The target is the PTS HPr component phosphorylation site, from Bacillota.

Target sequence: MVKRNIVLGNVANVQEFNRICGHMDFDVDLAQGKYLVDAKSIMGIFSLDMEKPLELCANTNDEALIDEKFKAFIQ

Starting nanobody, numbered sequentially along the chain: QVQLQESGGGLVQPGSSLRLSCAASGFDFEDYPYHWVRQAPGKGPEWVSSINSDGSIKNYATSVKGRFSISRDNPSKTLYLQMNSLRPEDSAVYYCARYEIREKSSRGKNKEYRGQGTQVTVSS

Folding the sequences together gives this model.
């Protein structure tokens, strides 16, 4: 599992982030505090506080893919 | 069981306003975030807006921001979508939806519930 700290910040970034997640062949989750949501569900993402840090949790071993595809959001 | 019932749709001219309502029953409305989602014929569902449990955080799709306003009244268990400056591309069936967020310690999955929808048609 690959984990990265991200910030989305605004609706446009959430929509682009969610679009990228939808093209991934593996599960992607977002964690914030005690909560965990499916990043492929835009309703899930908007149930979190996108102005604060989130943890990307990708069910893959491919760190290079995650760093490439999610570069714009990674802290 | 979670029950959601949308109302307030109709046929209106471009530039008109509509207010959609979503009545919730059989559960604790104030504990959950809510969303509006719409689906036009032959298209996939499109997220429109969200509101957190106490109404302090509201988000809008870029296509509706500045024209639509989401609100909730927790005592009456009702969610609203005020739609102003309606355009033909806003024509769709509008659904209210509840999203049940999962805690890391739980073994359950996130759950989504939605109602039957209410039709909005914007045509001259």
């Amino acid at each position: 599992m690959v984990k990265r700290n991200i910030v989305l910040g605004n609706v446009a970034n959430v929509q682009e982030f969610n679009r990228i997640c939808g093209h991934m062949d593996f599960d992607v989750d977002l964690a914030q505090g005690k909560y965990l949501v499916d990043a492929k569900s835009i309703m899930g993402i908007f149930s979190l506080d996108m102005e604060k840090p989130l943890e990307l949790c990708a069910n893959t071993n491919d760190e290079a893919l995650i760093d490439e595809k999610f570069k714009a959001f990674i802290q | 069981q979670v029950q959601l019932q949308e109302s307030g749709g109709g046929l209106v001219q471009p530039g008109s306003s509509l207010r959609l309502s979503c009545a919730a029953s059989g559960f604790d409305f104030e504990d959950y975030p809510y969303h509006w989602v719409r689906q036009a014929p032959g298209k996939g569902p499109e997220w429109v807006s969200s509101i957190n449990s106490d109404g302090s955080i509201k988000n809008y799709a870029t296509s509706v921001k500045g024209r639509f306003s989401i609100s909730r009244d927790n005592p009456s268990k009702t969610l609203y979508l005020q739609m102003n400056s309606l355009r033909p591309e806003d024509s769709a069936v509008y659904y209210c939806a509840r999203y049940e967020i999962r805690e890391k310690s739980s073994r359950g999955k996130n759950k989504e519930y939605r109602g039957q929808g209410t039709q909005v048609t914007v045509s001259s």

All structures and binding outcomes described here are computed predictions, and none has been measured.

## Trial 1: E103D

The CDR3 replacement E103D is predicted to be tolerated, and the starting design remains the reference, the best design so far. Binder Glu103 lies against target Lys34 and Tyr35 and forms a salt bridge with the lysine, which the shorter aspartate scarcely reaches. A new salt bridge between binder Arg102 and target Asp29 may compensate.

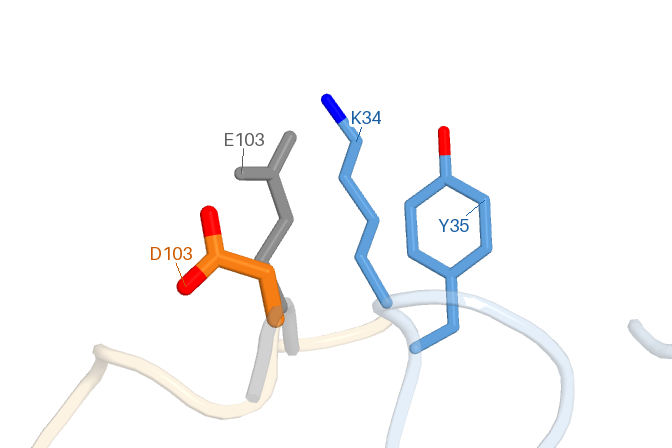
E103D beside target Lys34 and Tyr35, with the old side chain gray, the new one orange and target residues blue. The close-ups each come from a single predicted structure, whose polar contacts are dashed; a bond that most other predictions lack is treated as absent in the text.

## Trial 2: D54S+K104I

D54S+K104I leaves predicted affinity about the same. Binder position 54 makes no lasting contact in either form. Ile104 gives up the lysine's hydrogen bond to the backbone of target Gly33, keeps the main-chain bond with Lys34, and adds packing against Tyr35 and Leu36. Binder Glu112 also loses its hydrogen bond to target Ser41.

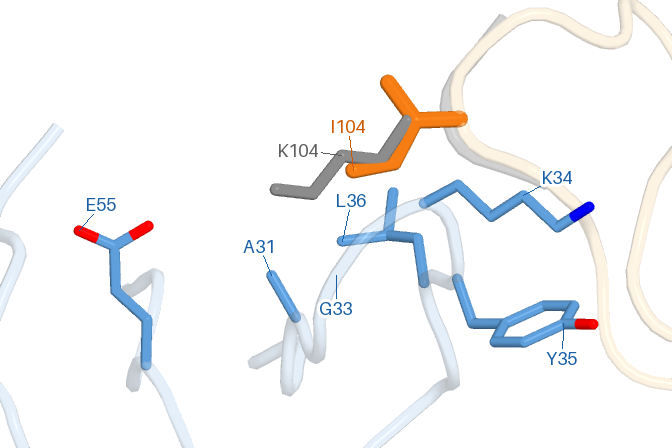
K104I near target Gly33, Lys34, Tyr35 and Leu36.

## Trial 3: E30D+K104I

With E30D+K104I, predicted affinity matches that of the reference. Binder position 30 does not engage the target, and Ile104 again trades the bond to target Gly33 for nonpolar contact with Tyr35 and Leu36, apparently an even exchange.

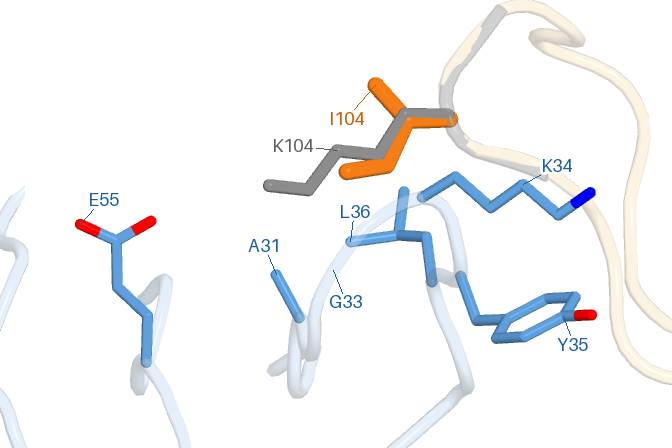
K104I alongside the target segment from Gly33 to Leu36.

## Trial 4: P33V

P33V, in CDR1, is predicted to be tolerated. Binder Pro33 only grazes target Ser47, and valine brushes both Phe46 and Ser47. Neither small side chain seems to bury enough surface to matter.

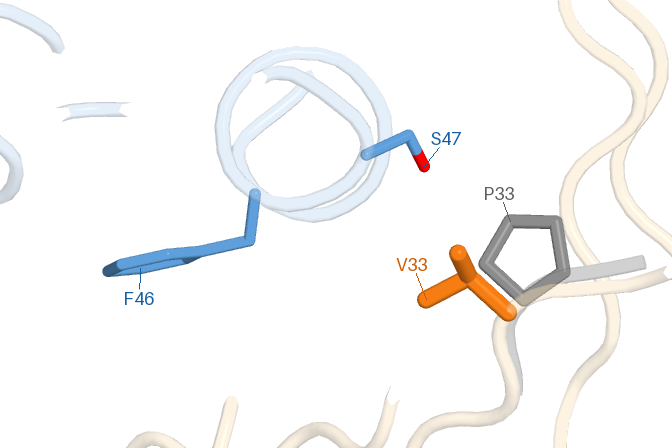
P33V beside target Phe46 and Ser47.

## Trial 5: K104I+G108S

K104I+G108S brings no appreciable change in predicted affinity. Binder Ile104 packs as in the earlier trials, while position 108 has no persistent partner. A backbone hydrogen bond appears from binder Thr62 to target Gln15, and the bond from binder Glu112 to target Ser41 disappears.

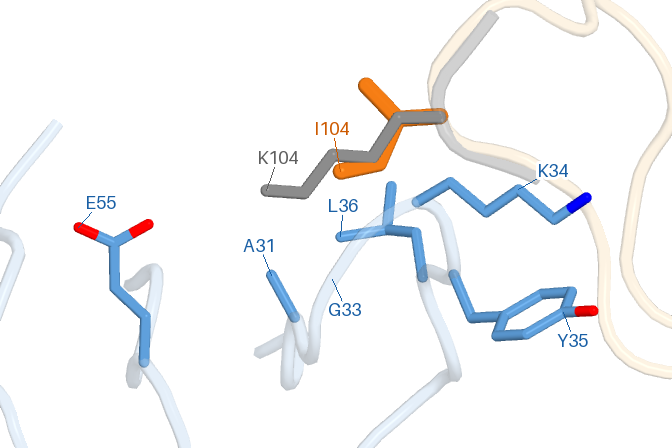
K104I with target Lys34, Tyr35, Leu36 and their neighbours.

## Trial 6: K109S

Predicted affinity is essentially unchanged by K109S. Although binder position 109 belongs to CDR3, neither lysine nor serine holds a contact with the target, so the positive charge appears dispensable.

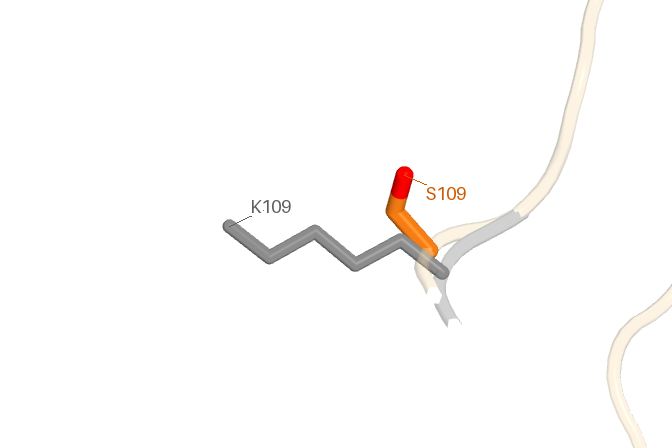
K109S, with no target residue near enough to be drawn.

## Trial 7: H35Y+I101T

H35Y+I101T is predicted to be damaging. In the reference, binder His35 rests on target Met43 and Phe46, and binder Ile101 on target Tyr35, Val37, Ser47 and Leu48. The variant cannot be placed reliably, so its contacts are unknown. Tyrosine may crowd the first site, or threonine may cover the second poorly; the trial does not separate these effects.

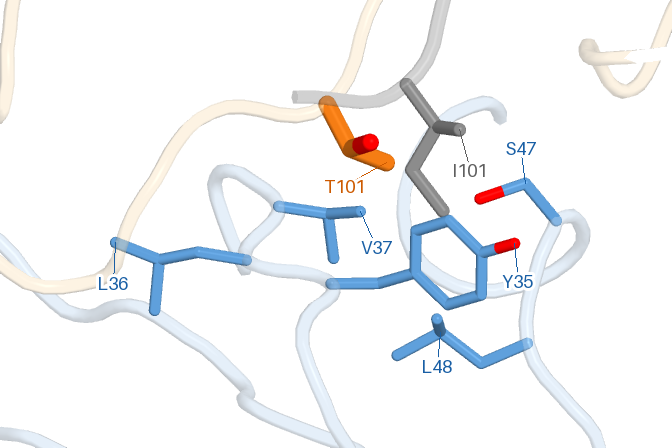
I101T among target Tyr35, Val37, Ser47 and Leu48.

## Trial 8: D28T+I57T

The pair D28T+I57T is predicted to be tolerated. Binder position 28 has no steady contact before or after, and Thr57 loses only the isoleucine's glancing approach to target Asp49. Both positions appear peripheral.

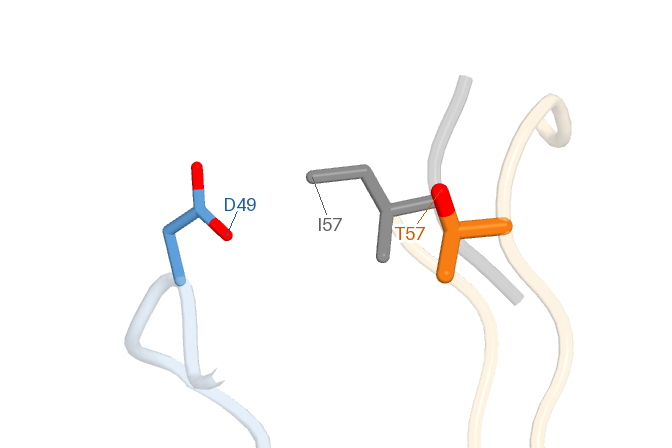
I57T near target Asp49.

## Trial 9: N59V+N110I

Predicted affinity is lower with N59V+N110I. Binder Val59 keeps contact with target Phe46 but exchanges Met50 for Val11. Binder Asn110 hydrogen-bonds to the backbone of target Leu36 and Asp38, whereas isoleucine, lacking a polar side chain, merely leans on Asp38. Elsewhere, binder Glu103 stops packing against target Lys34, and binder Arg102 gains a salt bridge with target Asp29. The lost hydrogen bonds are a plausible cause, though either replacement could be responsible.

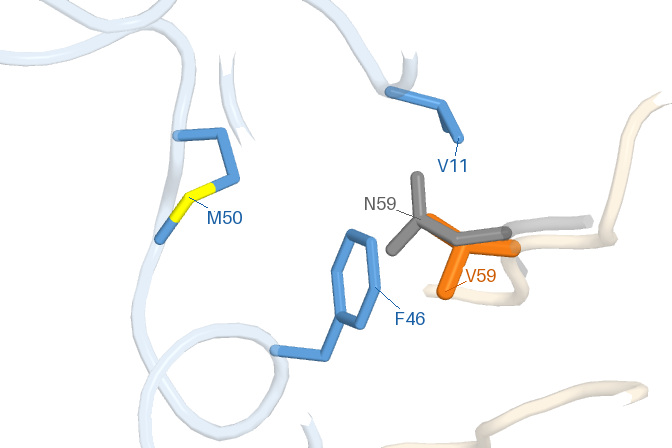
N59V beside target Val11, Phe46 and Met50.

## Trial 10: E112Q

E112Q has little effect on predicted affinity. Binder Gln112 stays against target Met43 but lacks the glutamate's hydrogen bond to Ser41. As in trials 2 and 5, that bond seems to contribute little.

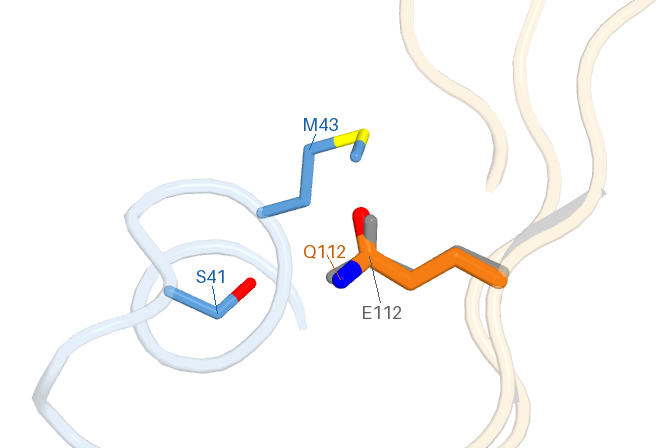
E112Q beside target Ser41 and Met43.

## Trial 11: H35W

H35W is predicted to be severely damaging. Binder His35 fits against Met43 and Phe46 on a target helix, and with tryptophan no dependable bound arrangement emerges. This single replacement shows the position to be sensitive, probably because the bulky indole cannot fit where the imidazole does.

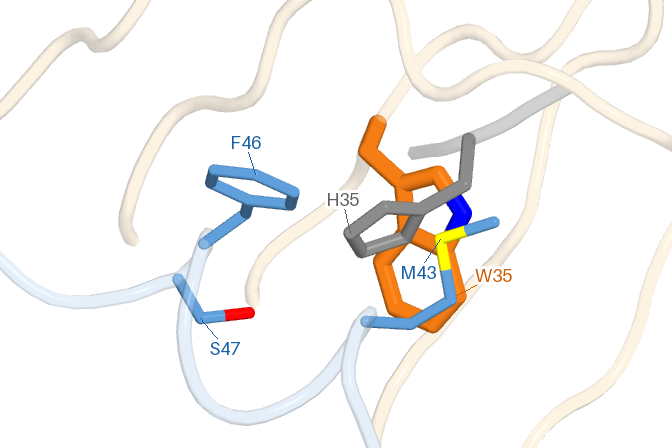
H35W with target Met43, Phe46 and Ser47.

## Trial 12: H35K+K104V

Predicted affinity is far lower for H35K+K104V. The complex is too uncertain to show what becomes of binder His35's contacts with target Met43 and Phe46, or binder Lys104's with target Gly33 and Lys34. Since position 104 accepts isoleucine, suspicion falls on Lys35, which would bring a flexible, charged chain to a nonpolar patch. Valine is not tested alone, however.

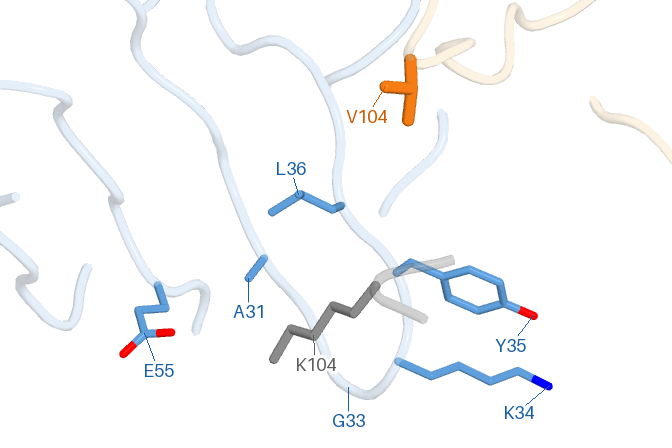
K104V near target Gly33 to Leu36, with the variant laid onto the reference pose.

## Trial 13: R102V+K104L

R102V+K104L is predicted to be tolerated. Binder Val102 preserves the packing and main-chain hydrogen bond with target Leu36. Binder Leu104 does the same with target Lys34, losing the bond to Gly33 but reaching Leu36. This stretch of CDR3 pairs with the target backbone to backbone, which probably explains its tolerance of different side chains.

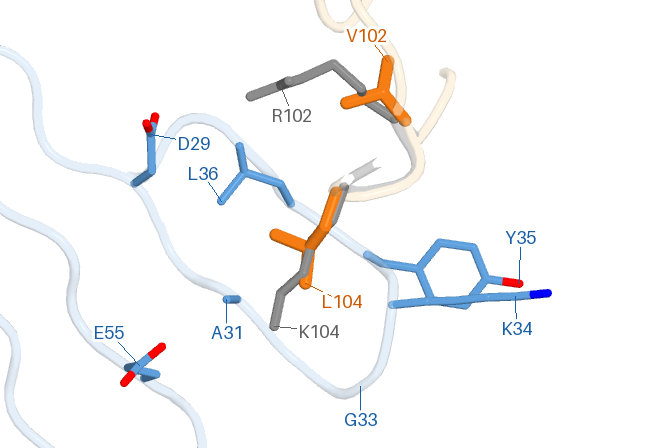
R102V+K104L near target Asp29, Gly33, Lys34 and Leu36.

## Trial 14: Y99L+E103D

Y99L+E103D leaves predicted affinity level with the reference, which is still the starting design. Binder Leu99 keeps the tyrosine's contact with target Met43 and Gly44, though not Ser41. Binder Asp103 again falls short of a salt bridge with target Lys34, and binder Glu112 loses its bond to target Ser41. An aliphatic side chain apparently covers this part of the helix adequately.

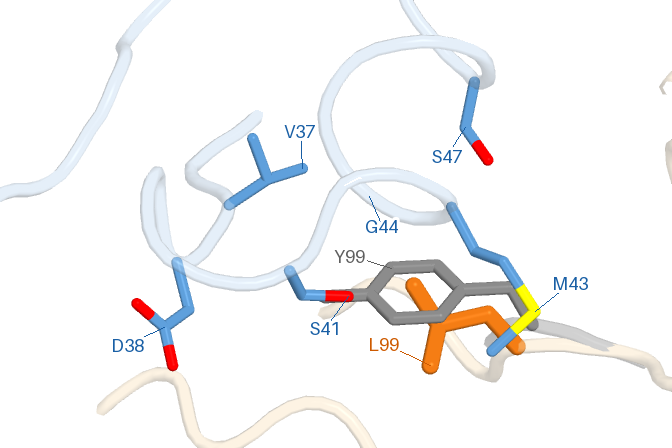
Y99L among target Val37, Ser41, Met43 and Gly44.

## Trial 15: I57V+N59Y

I57V+N59Y, in CDR2, is predicted to be advantageous, and the variant becomes the reference. Binder Tyr59 retains the asparagine's contacts with target Phe46 and Met50 and extends to Val11, spanning a hydrophobic patch that valine covers only partly in trial 9. Binder Val57 loses the faint contact with target Asp49, and binder Asn110 loses its bond to the backbone of target Asp38. The broad aromatic ring is the likelier source of the gain, although no variant isolates it.

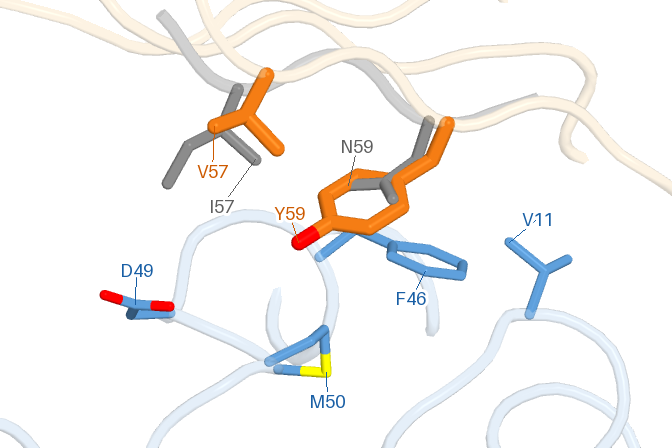
I57V+N59Y with target Val11, Phe46, Asp49 and Met50.

## Trial 16: I101K

Predicted affinity is far higher with I101K, which is carried forward into a new reference. Before the replacement, binder Ile101 touches target Tyr35, Val37 and Ser47; lysine keeps these and also reaches Leu48. Binder Ser50 now meets target Phe46, binder Tyr99 hydrogen-bonds to the backbone of target Asp38, and binder Lys104 lies against target Leu36, while binder Glu112 leaves target Met43.

Lysine's long methylene chain can pack like a hydrophobic residue while its amine stays solvated, and it may let the surrounding interface settle more closely. The contacts do not fully explain so large a gain: Lys101 shows no salt bridge, and isoleucine also reaches target Leu48 in the starting design.

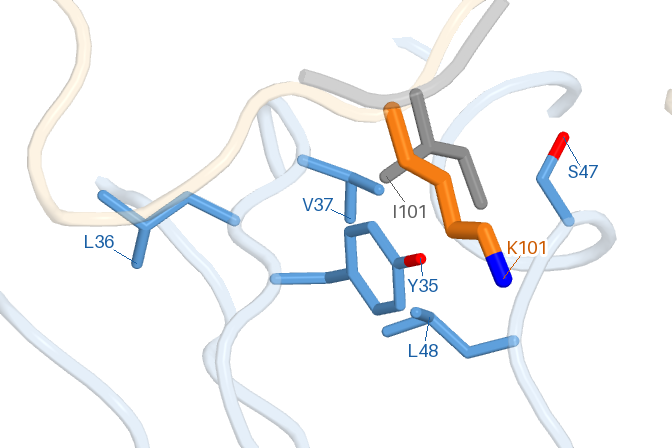
I101K among target Tyr35, Val37, Ser47 and Leu48.

## Trial 17: Y99G

Y99G is predicted to be strongly damaging and is not kept. Binder Tyr99 covers target Val37, Met43 and Gly44 and bonds to the backbone of Asp38, whereas glycine only skims Ser47. Binder Lys101 also loses target Ser47 and Leu48, and binder Glu103 loses target Tyr35. A new hydrogen bond from binder His35 to the backbone of target Met43 does not compensate. Given the earlier tolerance of leucine, the likely cause is a loss of bulk that supports the loop.

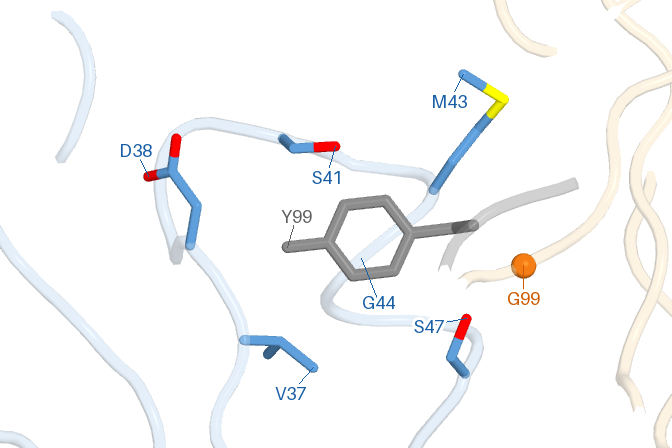
Y99G with target Val37, Asp38, Met43, Gly44 and Ser47.

## The final design

The best design is that of trial 16, which carries I57V+N59Y+I101K. Its interface is modelled with confidence, and its predicted affinity is far higher than that of the starting nanobody.

Final sequence: QVQLQESGGGLVQPGSSLRLSCAASGFDFEDYPYHWVRQAPGKGPEWVSSINSDGSVKYYATSVKGRFSISRDNPSKTLYLQMNSLRPEDSAVYYCARYEKREKSSRGKNKEYRGQGTQVTVSS

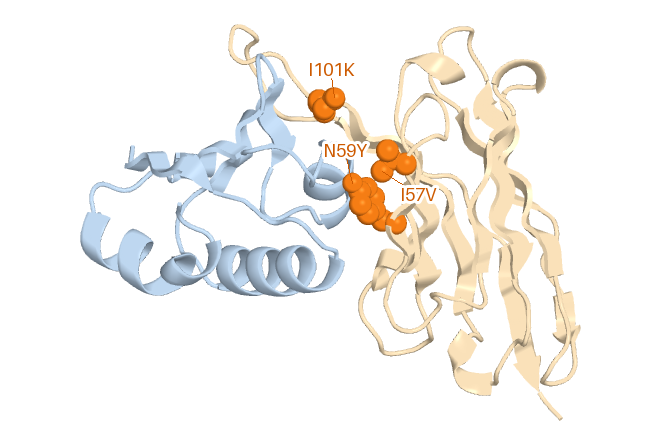
The final complex, with the target pale blue, the binder pale orange and the side chains of I57V+N59Y+I101K as orange spheres.

## What the target asks of a binder

The predictions favor close coverage of the target's helical surface around Met43 and Phe46. On the binder, this means a compact histidine at 35, a sizeable side chain such as tyrosine at 99, and probably an aromatic ring at 59, which shares target Val11 and Phe46 with the binder's framework Trp47. At binder position 101 they favor lysine, whose long chain lies between the target's strand and the end of the helix.

Along the target's Lys34 to Asp38 segment, the favored designs keep main-chain pairing through binder positions 102 and 104, where side chains can vary, and a hydrogen-bonding asparagine at 110. The binder's charges at 109 and 112 and the Glu103 salt bridge appear to matter little. The predictions argue against bulky rings and probably lysine at binder position 35, against glycine at 99, and against replacing Asn59 and Asn110 together with branched nonpolar residues.